Designing a minibinder against TolB

A binder for TolB, a translocation protein from Enterobacterales, faces two chemical demands at once. It has to cover oily side chains on a set of strands, and it has to find partners for the backbone and polar groups that lose their water in the process.

The target sequence: MKTHAEGESCTHEFWVPDGSALMYVSYMKGRQQRHICRFDPQSGSDEVLMEMPACSHLMSNHDGSLLVGDGSGTPVDVQDAQGYSIQNDPWLYVFDAKRRRQARLAAHNSSWRVLDGDRQVTHPHPSFTPDDRQVLFTSDVEGKPALYLAELPEQLFD

The starting binder, 69 residues long: GYVVKIRPITLEEAKDMLRSPPEQFQGYTAQVKILAEILLASGEYESVDIEEDDNGRVVRAEFKPKPRR

The two are predicted to dock like this:
């Protein structure tokens, strides 16, 4: 059971698509290490599942067994006040929270540039397709923002 | 594990996303606008109307197919 400490920041909150829990990222201000956390409102359980690198966005598959996140693609987005960043990180990452594993899935290679005042249009914002077999994301790798898929391989880990 | 190659979505996948969008996809105006561009470029749709709230989030998207011959 986790209690939120003074100086803790919680970000990237989302509901697991099956409604089972709220997931989020936590870190202590001034520290680099990020953690994936899970809050179950039925039981009141609030726990750290695993360590993770800094991703700009995070989302899970249907039951929360896998998560996907995106590394930042440009220097202008690379450091916050805590000095934590993944500068020029073109990777989509997949996380297995039960076994505490992570892997690079695919290179999004998005530029993270602002187009016509829109900061979000080049951000990958990865999510799982409804069958949990593919990851949908945005990239301008081919010259303009477009939607792409990456299929999960049978042996993503190990 | 091998990193995988990416590919752009197909037109049929774009149509499927209108019917059953991924959970996080809903509310991201940028991705809805990209989807609309794909559908309009296909030549199969007459118009796309996107309604945004004051925060720039999509609250309604209406896609009007062209009549079939």
């Amino acid at each position: 059971m986790k209690t939120h400490a003074e100086g803790e920041s919680c970000t990237h909150e989302f509901w697991v698509p099956d409604g089972s829990a709220l997931m989020y990222v936590s870190y202590m201000k001034g520290r680099q290490q990020r953690h994936i956390c899970r809050f179950d409102p039925q039981s009141g359980s609030d726990e750290v599942l695993m360590e993770m690198p800094a991703c700009s966005h995070l989302m899970s598959n249907h039951d929360g067994s896998l998560l996907v996140g995106d590394g930042s693609g440009t220097p202008v987005d690379v450091q916050d006040a805590q000095g934590y960043s993944i500068q020029n990180d073109p990777w989509l990452y997949v996380f297995d929270a039960k076994r505490r594993r992570q892997a690079r899935l695919a290179a999004h290679n998005s530029s993270w540039r602002v187009l016509d005042g829109d900061r979000q249009v080049t951000h990958p914002h990865p999510s799982f397709t409804p069958d949990d077999r593919q990851v949908l994301f945005t990239s301008d790798v081919e010259g303009k923002p477009a939607l792409y898929l990456a299929e999960l391989p049978e042996q993503l880990f190990d | 594990g091998y990193v995988v190659k990416i590919r752009p979505i197909t037109l049929e996948e774009a149509k499927d996303m209108l019917r059953s969008p991924p959970e996080q996809f809903q509310g991201y105006t940028a991705q809805v606008k990209i989807l609309a561009e794909i559908l309009l470029a296909s030549g199969e749709y007459e118009s796309v109307d996107i309604e945004e709230d004051d925060n720039g989030r999509v609250v309604r998207a209406e896609f009007k197919p062209k009549p079939r011959r």

At the outset, the binder's N-terminal loop runs along the target's strands, hydrogen bonding backbone to backbone with target L105, L147 and L149, while two helices settle alongside. Every structure and binding outcome here is computed, and none is measured. Mutations are always in the binder, and each mutant is compared with the working design, the best so far.

1. Evaluate R7→A, E13→D and F25→Y: better binder, worse binder, or equivalent? Prediction: worse binder. A7 keeps the backbone bond to target L149, and D13 packs against that leucine, but Y25 leaves target L136. The N-terminal loop gains some contacts while losing its hold on target W91 and its backbone bond to L105. No single mutation can be blamed.

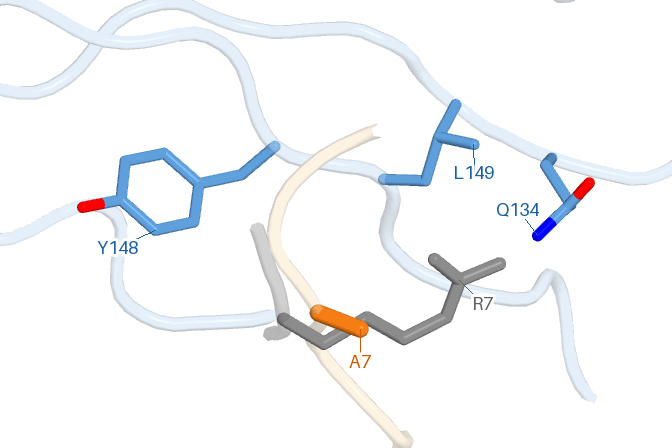
R7→A beside target Q134, Y148 and L149, with the old side chain gray, the new one orange and target residues blue. The close-ups each come from a single predicted structure, whose polar contacts are dashed; the text follows the consensus of the predictions, so the two can differ.

2. Do Y2→S, V3→R and M17→F impair binding? Prediction: no, binding is left about intact. Position 2 makes only glancing contact either way, R3 rests on target W91 as valine does, and F17 adds target T129 to the existing contact with L136. The starting design stays.

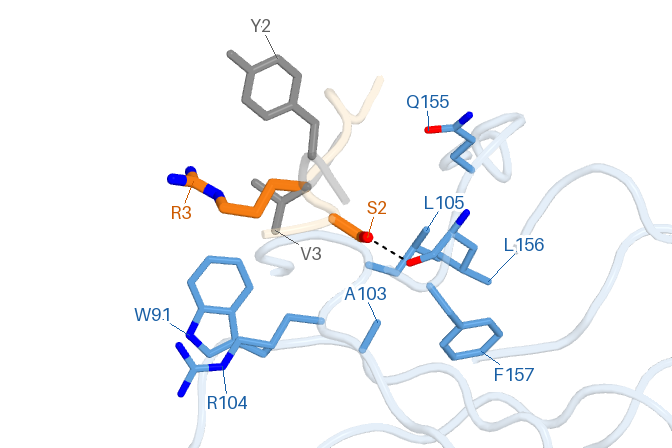
Y2→S and V3→R near target W91, R104, L105, Q155 and L156.

3. Does the mutant with R7→A and I34→E represent an improvement? Prediction: no, a large regression. The mutant cannot be placed reliably on the target. I34, in the second helix, normally covers target P145, A146 and L147. Burying a carboxylate on that nonpolar patch is a plausible cause, although R7→A may contribute.

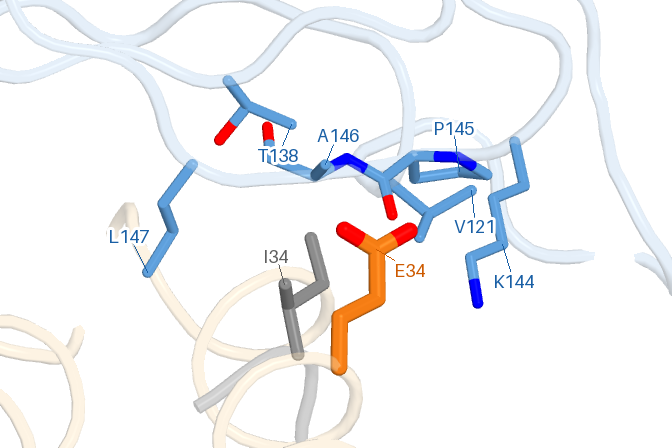
I34→E near target P145, A146 and L147, with the mutant overlaid on the earlier design's pose.

4. Rate M17→F, E23→G and L35→A as positive, negative, or null for affinity. Prediction: positive, most likely. F17, in the first helix, packs on target L136 just as methionine does. G23 gives up a faint contact, and A35 still only grazes target L147. Binder Y2 now packs against and hydrogen bonds to target Q155. The mutated sites themselves offer little explanation, but all three mutations enter the working design.

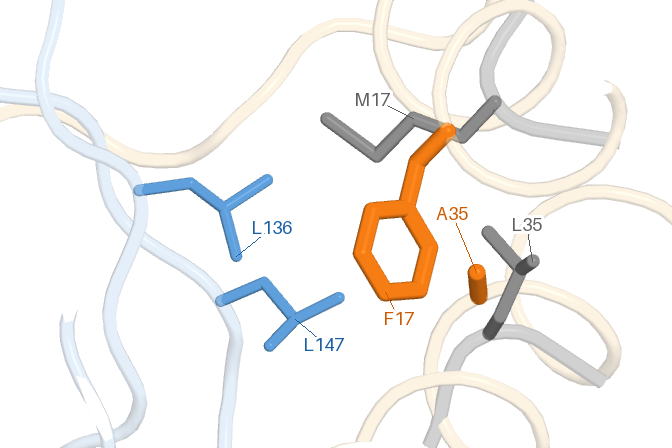
M17→F and L35→A with target L136 and L147.

5. Do I6→G, R7→Q and E13→M improve complementarity with the target? Prediction: no, binding worsens greatly. Glycine has no side chain to replace isoleucine's packing on target F137 and Y148, while Q7 and M13 retain their contacts with target L149. The lost packing is the visible change, which does not establish it as the cause.

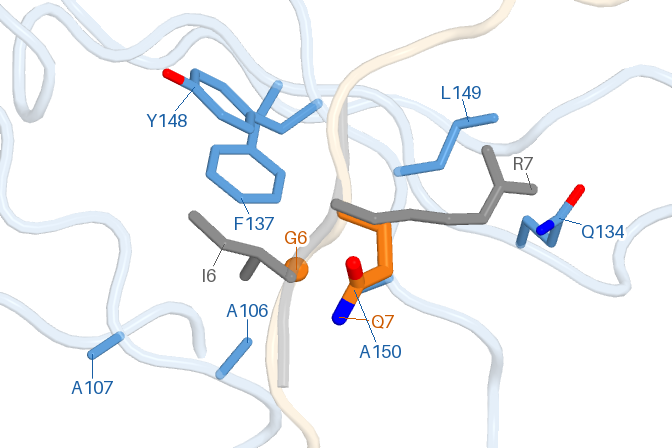
I6→G and R7→Q near target F137, Y148, L149 and A150.

6. Plainly, do F25→V and Y28→H help or harm binding? Prediction: neither, really. In the working design, F25 only brushes target H12, E13 and H125, and Y28 packs on target S127. Neither replacement keeps a steady contact, while binder Q24 picks up target M59. These two rings seem to carry little here, and the working design stands.

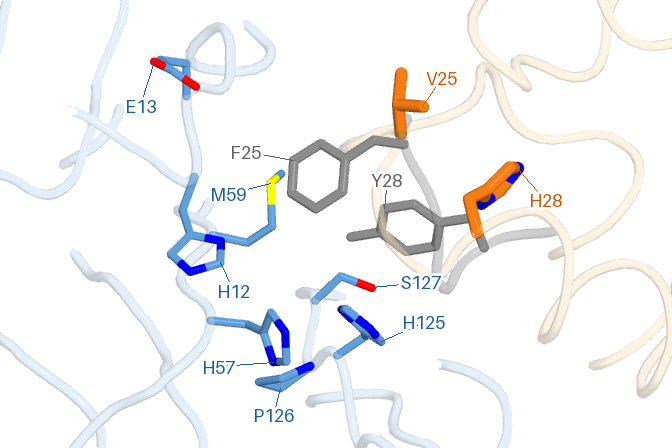
F25→V and Y28→H near target H12, E13, H125 and S127.

7. Evaluate Y2→L, E13→K and Q31→V: better, worse, or equivalent? Prediction: a much worse binder. L2 keeps target P153 but loses Q155. V31 still packs on target L147, yet cannot make glutamine's hydrogen bonds to target T138 and the backbone of P124 and H125. K13 gains a bond to target Q134. The lost polar contacts may well outweigh that gain.

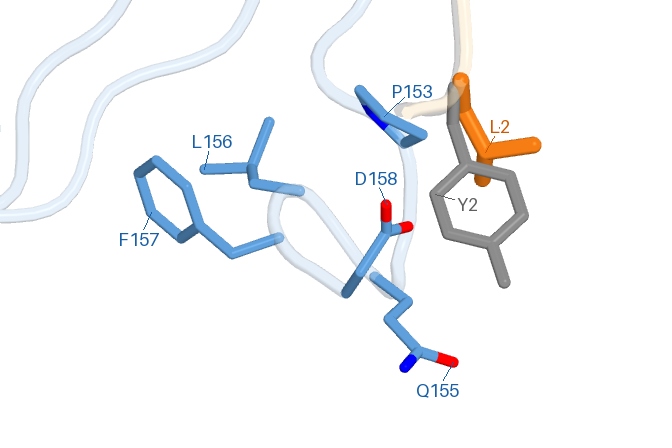
Y2→L near target P153, Q155 and L156.

8. Do I6→G, R7→V and S20→E impair binding? Prediction: no, binding is left about intact. G6 again gives up the packing on target F137 and Y148, V7 keeps the backbone bond to target L149, and E20 packs on target P130. So glycine at 6 can be tolerated, and cannot by itself explain mutant 5. Nothing is carried forward.

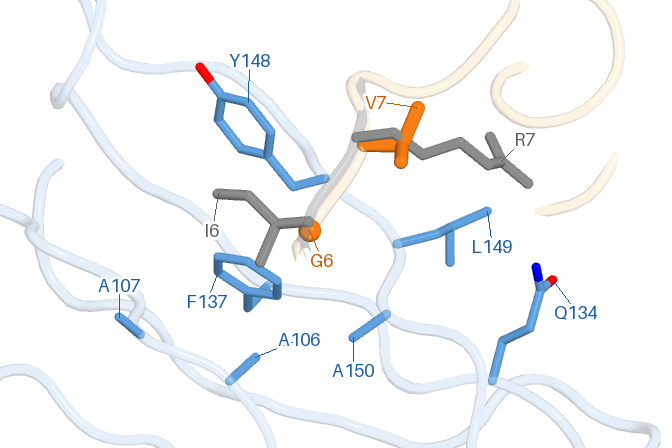
I6→G and R7→V near target F137, Y148, L149 and A150.

9. Is the mutant with Y2→F, I6→V and G27→P an improvement? Prediction: no, binding is about the same. Lacking the hydroxyl, F2 loses the bond to target Q155, but packs on P153 and L156. V6 still reaches target F137 and Y148, and P27 forfeits only faint contacts. Nonpolar packing may offset the missing bond. The working design stays.

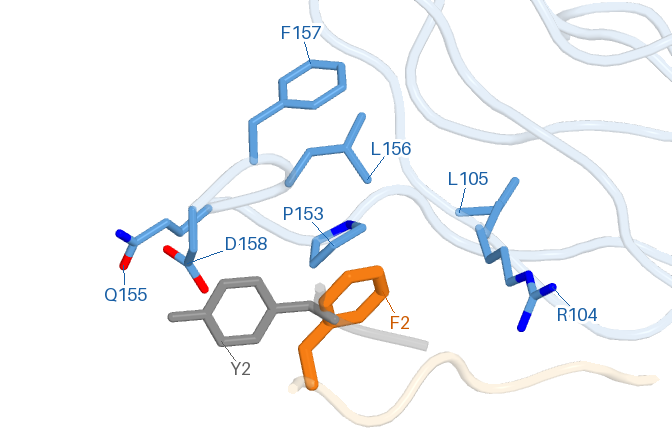
Y2→F near target P153, Q155 and L156.

10. Rate P8→Y, Q24→V and I34→V for affinity. Prediction: negative, most likely. Y8 extends its contacts from target Y148 to E142 and A146, V24 grazes target F14, and binder R7 gains a bond to target Q134. However, the shorter V34 no longer reaches target P145, and binder Y2 loses its bond to Q155. Thinner coverage at 34 is one possible cost.

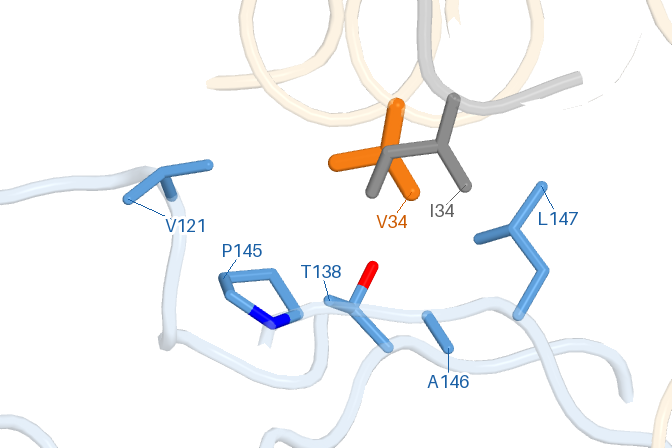
I34→V beside target P145, A146 and L147.

11. Do Y2→F, V4→E and E13→D improve complementarity? Prediction: no, binding is about unchanged. F2 has no steady contact, and E4 loses both the backbone bond to target L105 and the packing on L105, A150 and P153. D13 stays on target L149, and binder V3 gains target A106. The contacts do not explain why such losses cost so little. The working design remains.

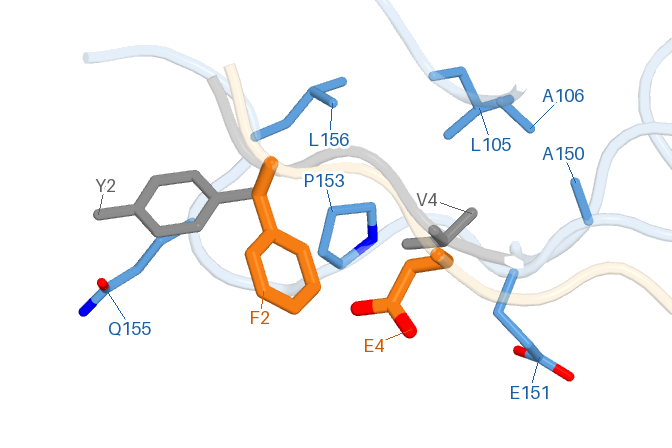
Y2→F and V4→E near target L105, A150, P153 and Q155.

12. Do D16→R and F25→Y help or harm binding? Prediction: they help. R16 has no steady target contact, like the aspartate it replaces. Y25 packs on target H125 and S127 and hydrogen bonds to S127, which phenylalanine's side chain cannot do. Binder Q24 also engages target F14 and W15. The hydroxyl is an attractive explanation, but mutant 1 has it without this bond, so context seems to matter. Both mutations join the working design.

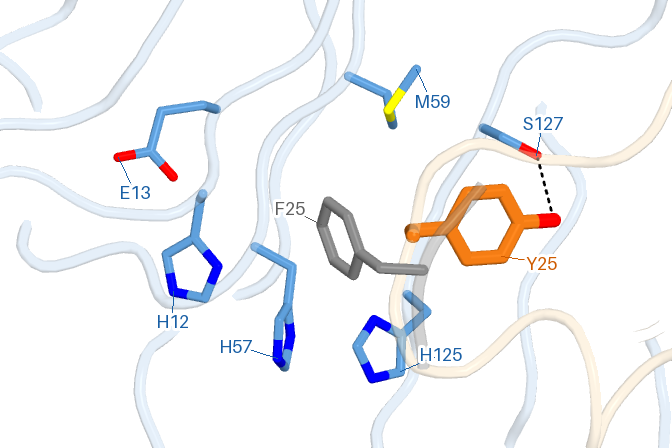
F25→Y near target H125 and S127.

13. Evaluate V4→P, Q26→M and G27→L: better, worse, or equivalent? Prediction: worse binder. P4, whose backbone has no NH, loses the hydrogen bond to target L105 and the packing on A150 and P153. M26 finds target M59, and L27 has no steady partner. The pose shifts, and the binder's first three residues lose contacts with target D158, Q155 and W91. This wider loosening may be the cost.

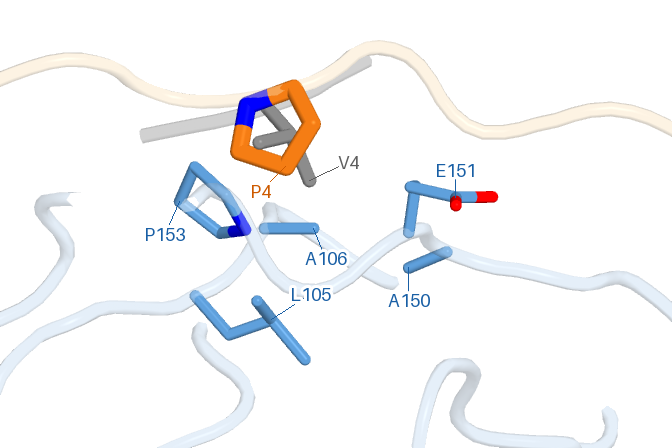
V4→P near target L105, A150 and P153.

14. Do E13→D, Q24→P and I34→L impair binding? Prediction: no, they improve it. D13 stays on target L149, and L34 covers the same P145, A146 and L147 as isoleucine. P24 gives up target F14 and W15, and binder Y25 leaves target H125. In exchange, binder R7 packs on target L149, and binder R16 on target T129 and P130. The gain may come from this reseating. All three mutations enter the working design.

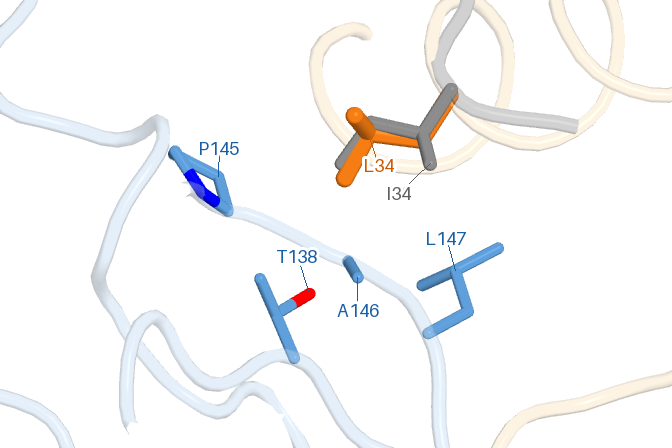
I34→L beside target P145, A146 and L147.

15. Does the mutant with P24→Q and A61→V represent an improvement? Prediction: no, a regression. Q24 only skims the target, and position 61, in the binder's second strand, has no steady contact either way. Yet binder R16 loses target T129 and P130, and binder P22 loses target S127. Proline may hold this loop in a useful shape, though an indirect effect of V61 is possible.

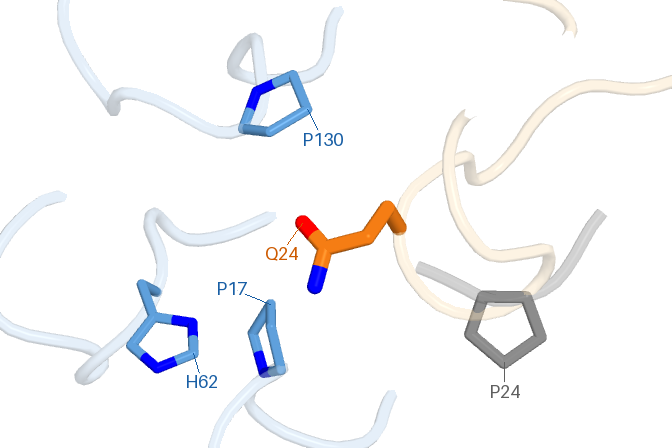
P24→Q near target P17, H62 and P130, with the old binder overlaid on the new pose.

16. Rate Y2→H, I6→V and Y28→A for affinity. Prediction: negative, most likely. H2 merely brushes target P153, where tyrosine packs on P153, Q155 and L156 and bonds to Q155. V6 keeps target F137 and Y148, and A28 loses only a faint touch. Binder Y25 and Q26 gain contacts, while V3 and R7 lose some. Position 2 is the likeliest suspect.

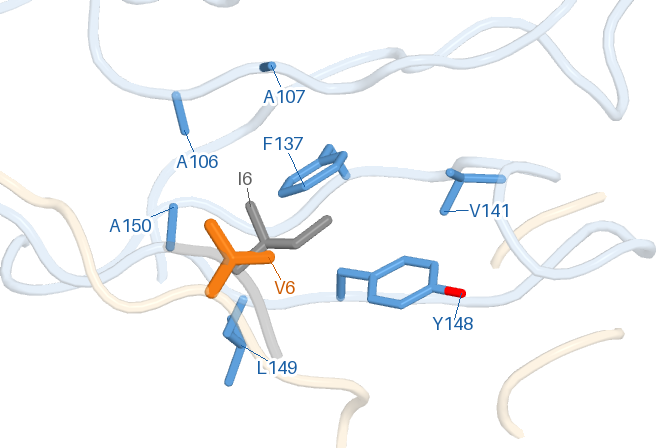
I6→V near target F137 and Y148.

17. Do R7→A and Q31→M improve complementarity? Prediction: no, binding worsens. A7 keeps the backbone bond to target L149 but loses the packing there. M31 packs on target L136, F137 and L147, at the price of glutamine's hydrogen bonds. Together with mutant 7, this suggests that extra nonpolar contact is a poor substitute for the amide, though neither mutant isolates it.

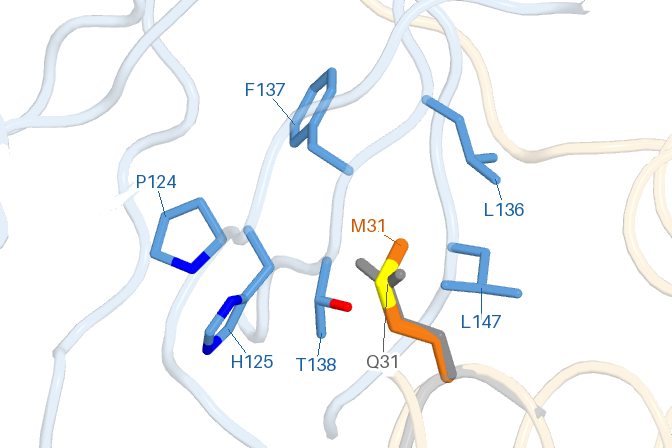
Q31→M among target P124, H125, L136, F137, T138 and L147.

18. Plainly, do V4→H, F17→M and Y28→V help or harm binding? Prediction: they harm it greatly. H4 keeps the backbone bond to target L105 but loses valine's packing, and binder Y2 comes away from target P153, Q155 and L156. M17 packs on target L136 and L147, and V28 has no steady contact. A loosened N-terminus may contribute, but mutant 11 tolerates similar losses, so that explanation is incomplete.

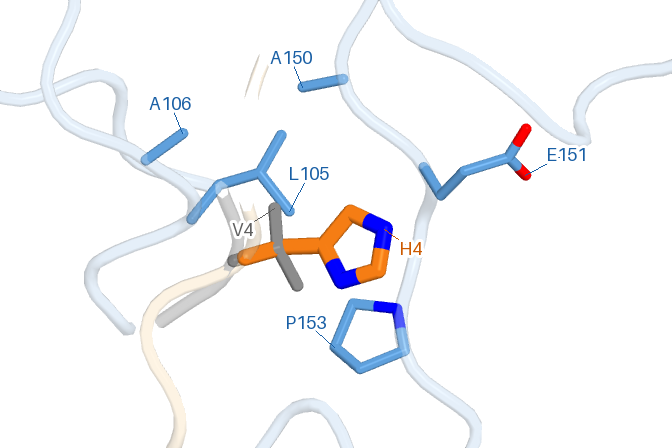
V4→H near target L105, A150 and P153.

19. Evaluate Y2→F and S20→A: better, worse, or equivalent? Prediction: worse binder. F2 leaves target P153, Q155 and L156 and only grazes R104, while A20 loses a slight touch on target P130. Losing tyrosine's contacts looks the likelier cause. Since mutants 9 and 11 tolerate F2, its effect probably depends on the rest of the binder.

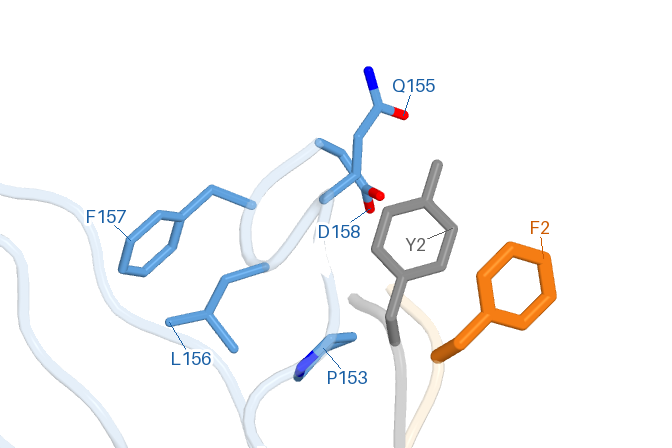
Y2→F near target P153, Q155 and L156.

The best design overall is mutant 14, which carries E13→D, D16→R, M17→F, E23→G, Q24→P, F25→Y, I34→L and L35→A. Its interface is modelled with confidence, and it is predicted to bind far better than the starting design.

Its sequence: GYVVKIRPITLEDAKRFLRSPPGPYQGYTAQVKLAAEILLASGEYESVDIEEDDNGRVVRAEFKPKPRR

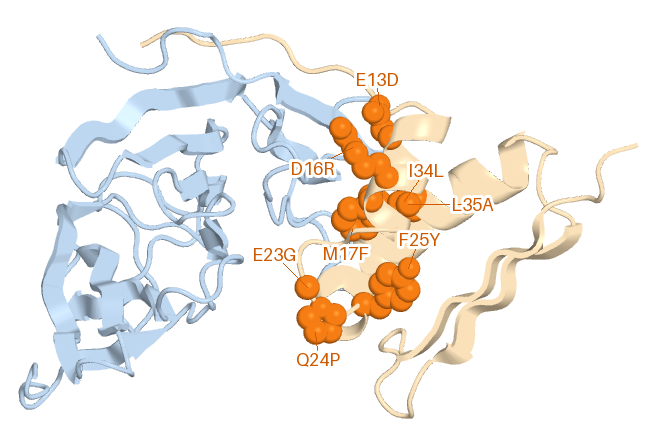
The final complex, with the target pale blue, the binder pale orange and the side chains that differ from the start as orange spheres.

So what does this target want? The predictions favor an extended binder segment whose backbone at positions 4, 7 and 9 pairs with target L105, L149 and L147. Nonpolar side chains at 4, 6, 8 and 9 cover target L105, F137 and L147 through A150, although 4 and 6 sometimes tolerate other kinds. Tyrosine at 2 offers a ring for target P153 and L156 and a hydroxyl for Q155.

In the helices, the predictions favor glutamine at 31, bonding to target T138 and the backbone of P124 and H125, and leucine or isoleucine at 34, covering target P145 through L147. Binder F17 sits on target L136, D13 on L149, and R16 reaches T129, P130 and Q134. Proline at 24 and tyrosine at 25 both arrive with predicted gains, though neither is a principal contact in the final model.

The predictions argue against a charged or shortened side chain at 34, a nonpolar one at 31, proline or histidine at 4, and alanine at 7. Every mutant changes several residues, so each of these preferences remains an inference.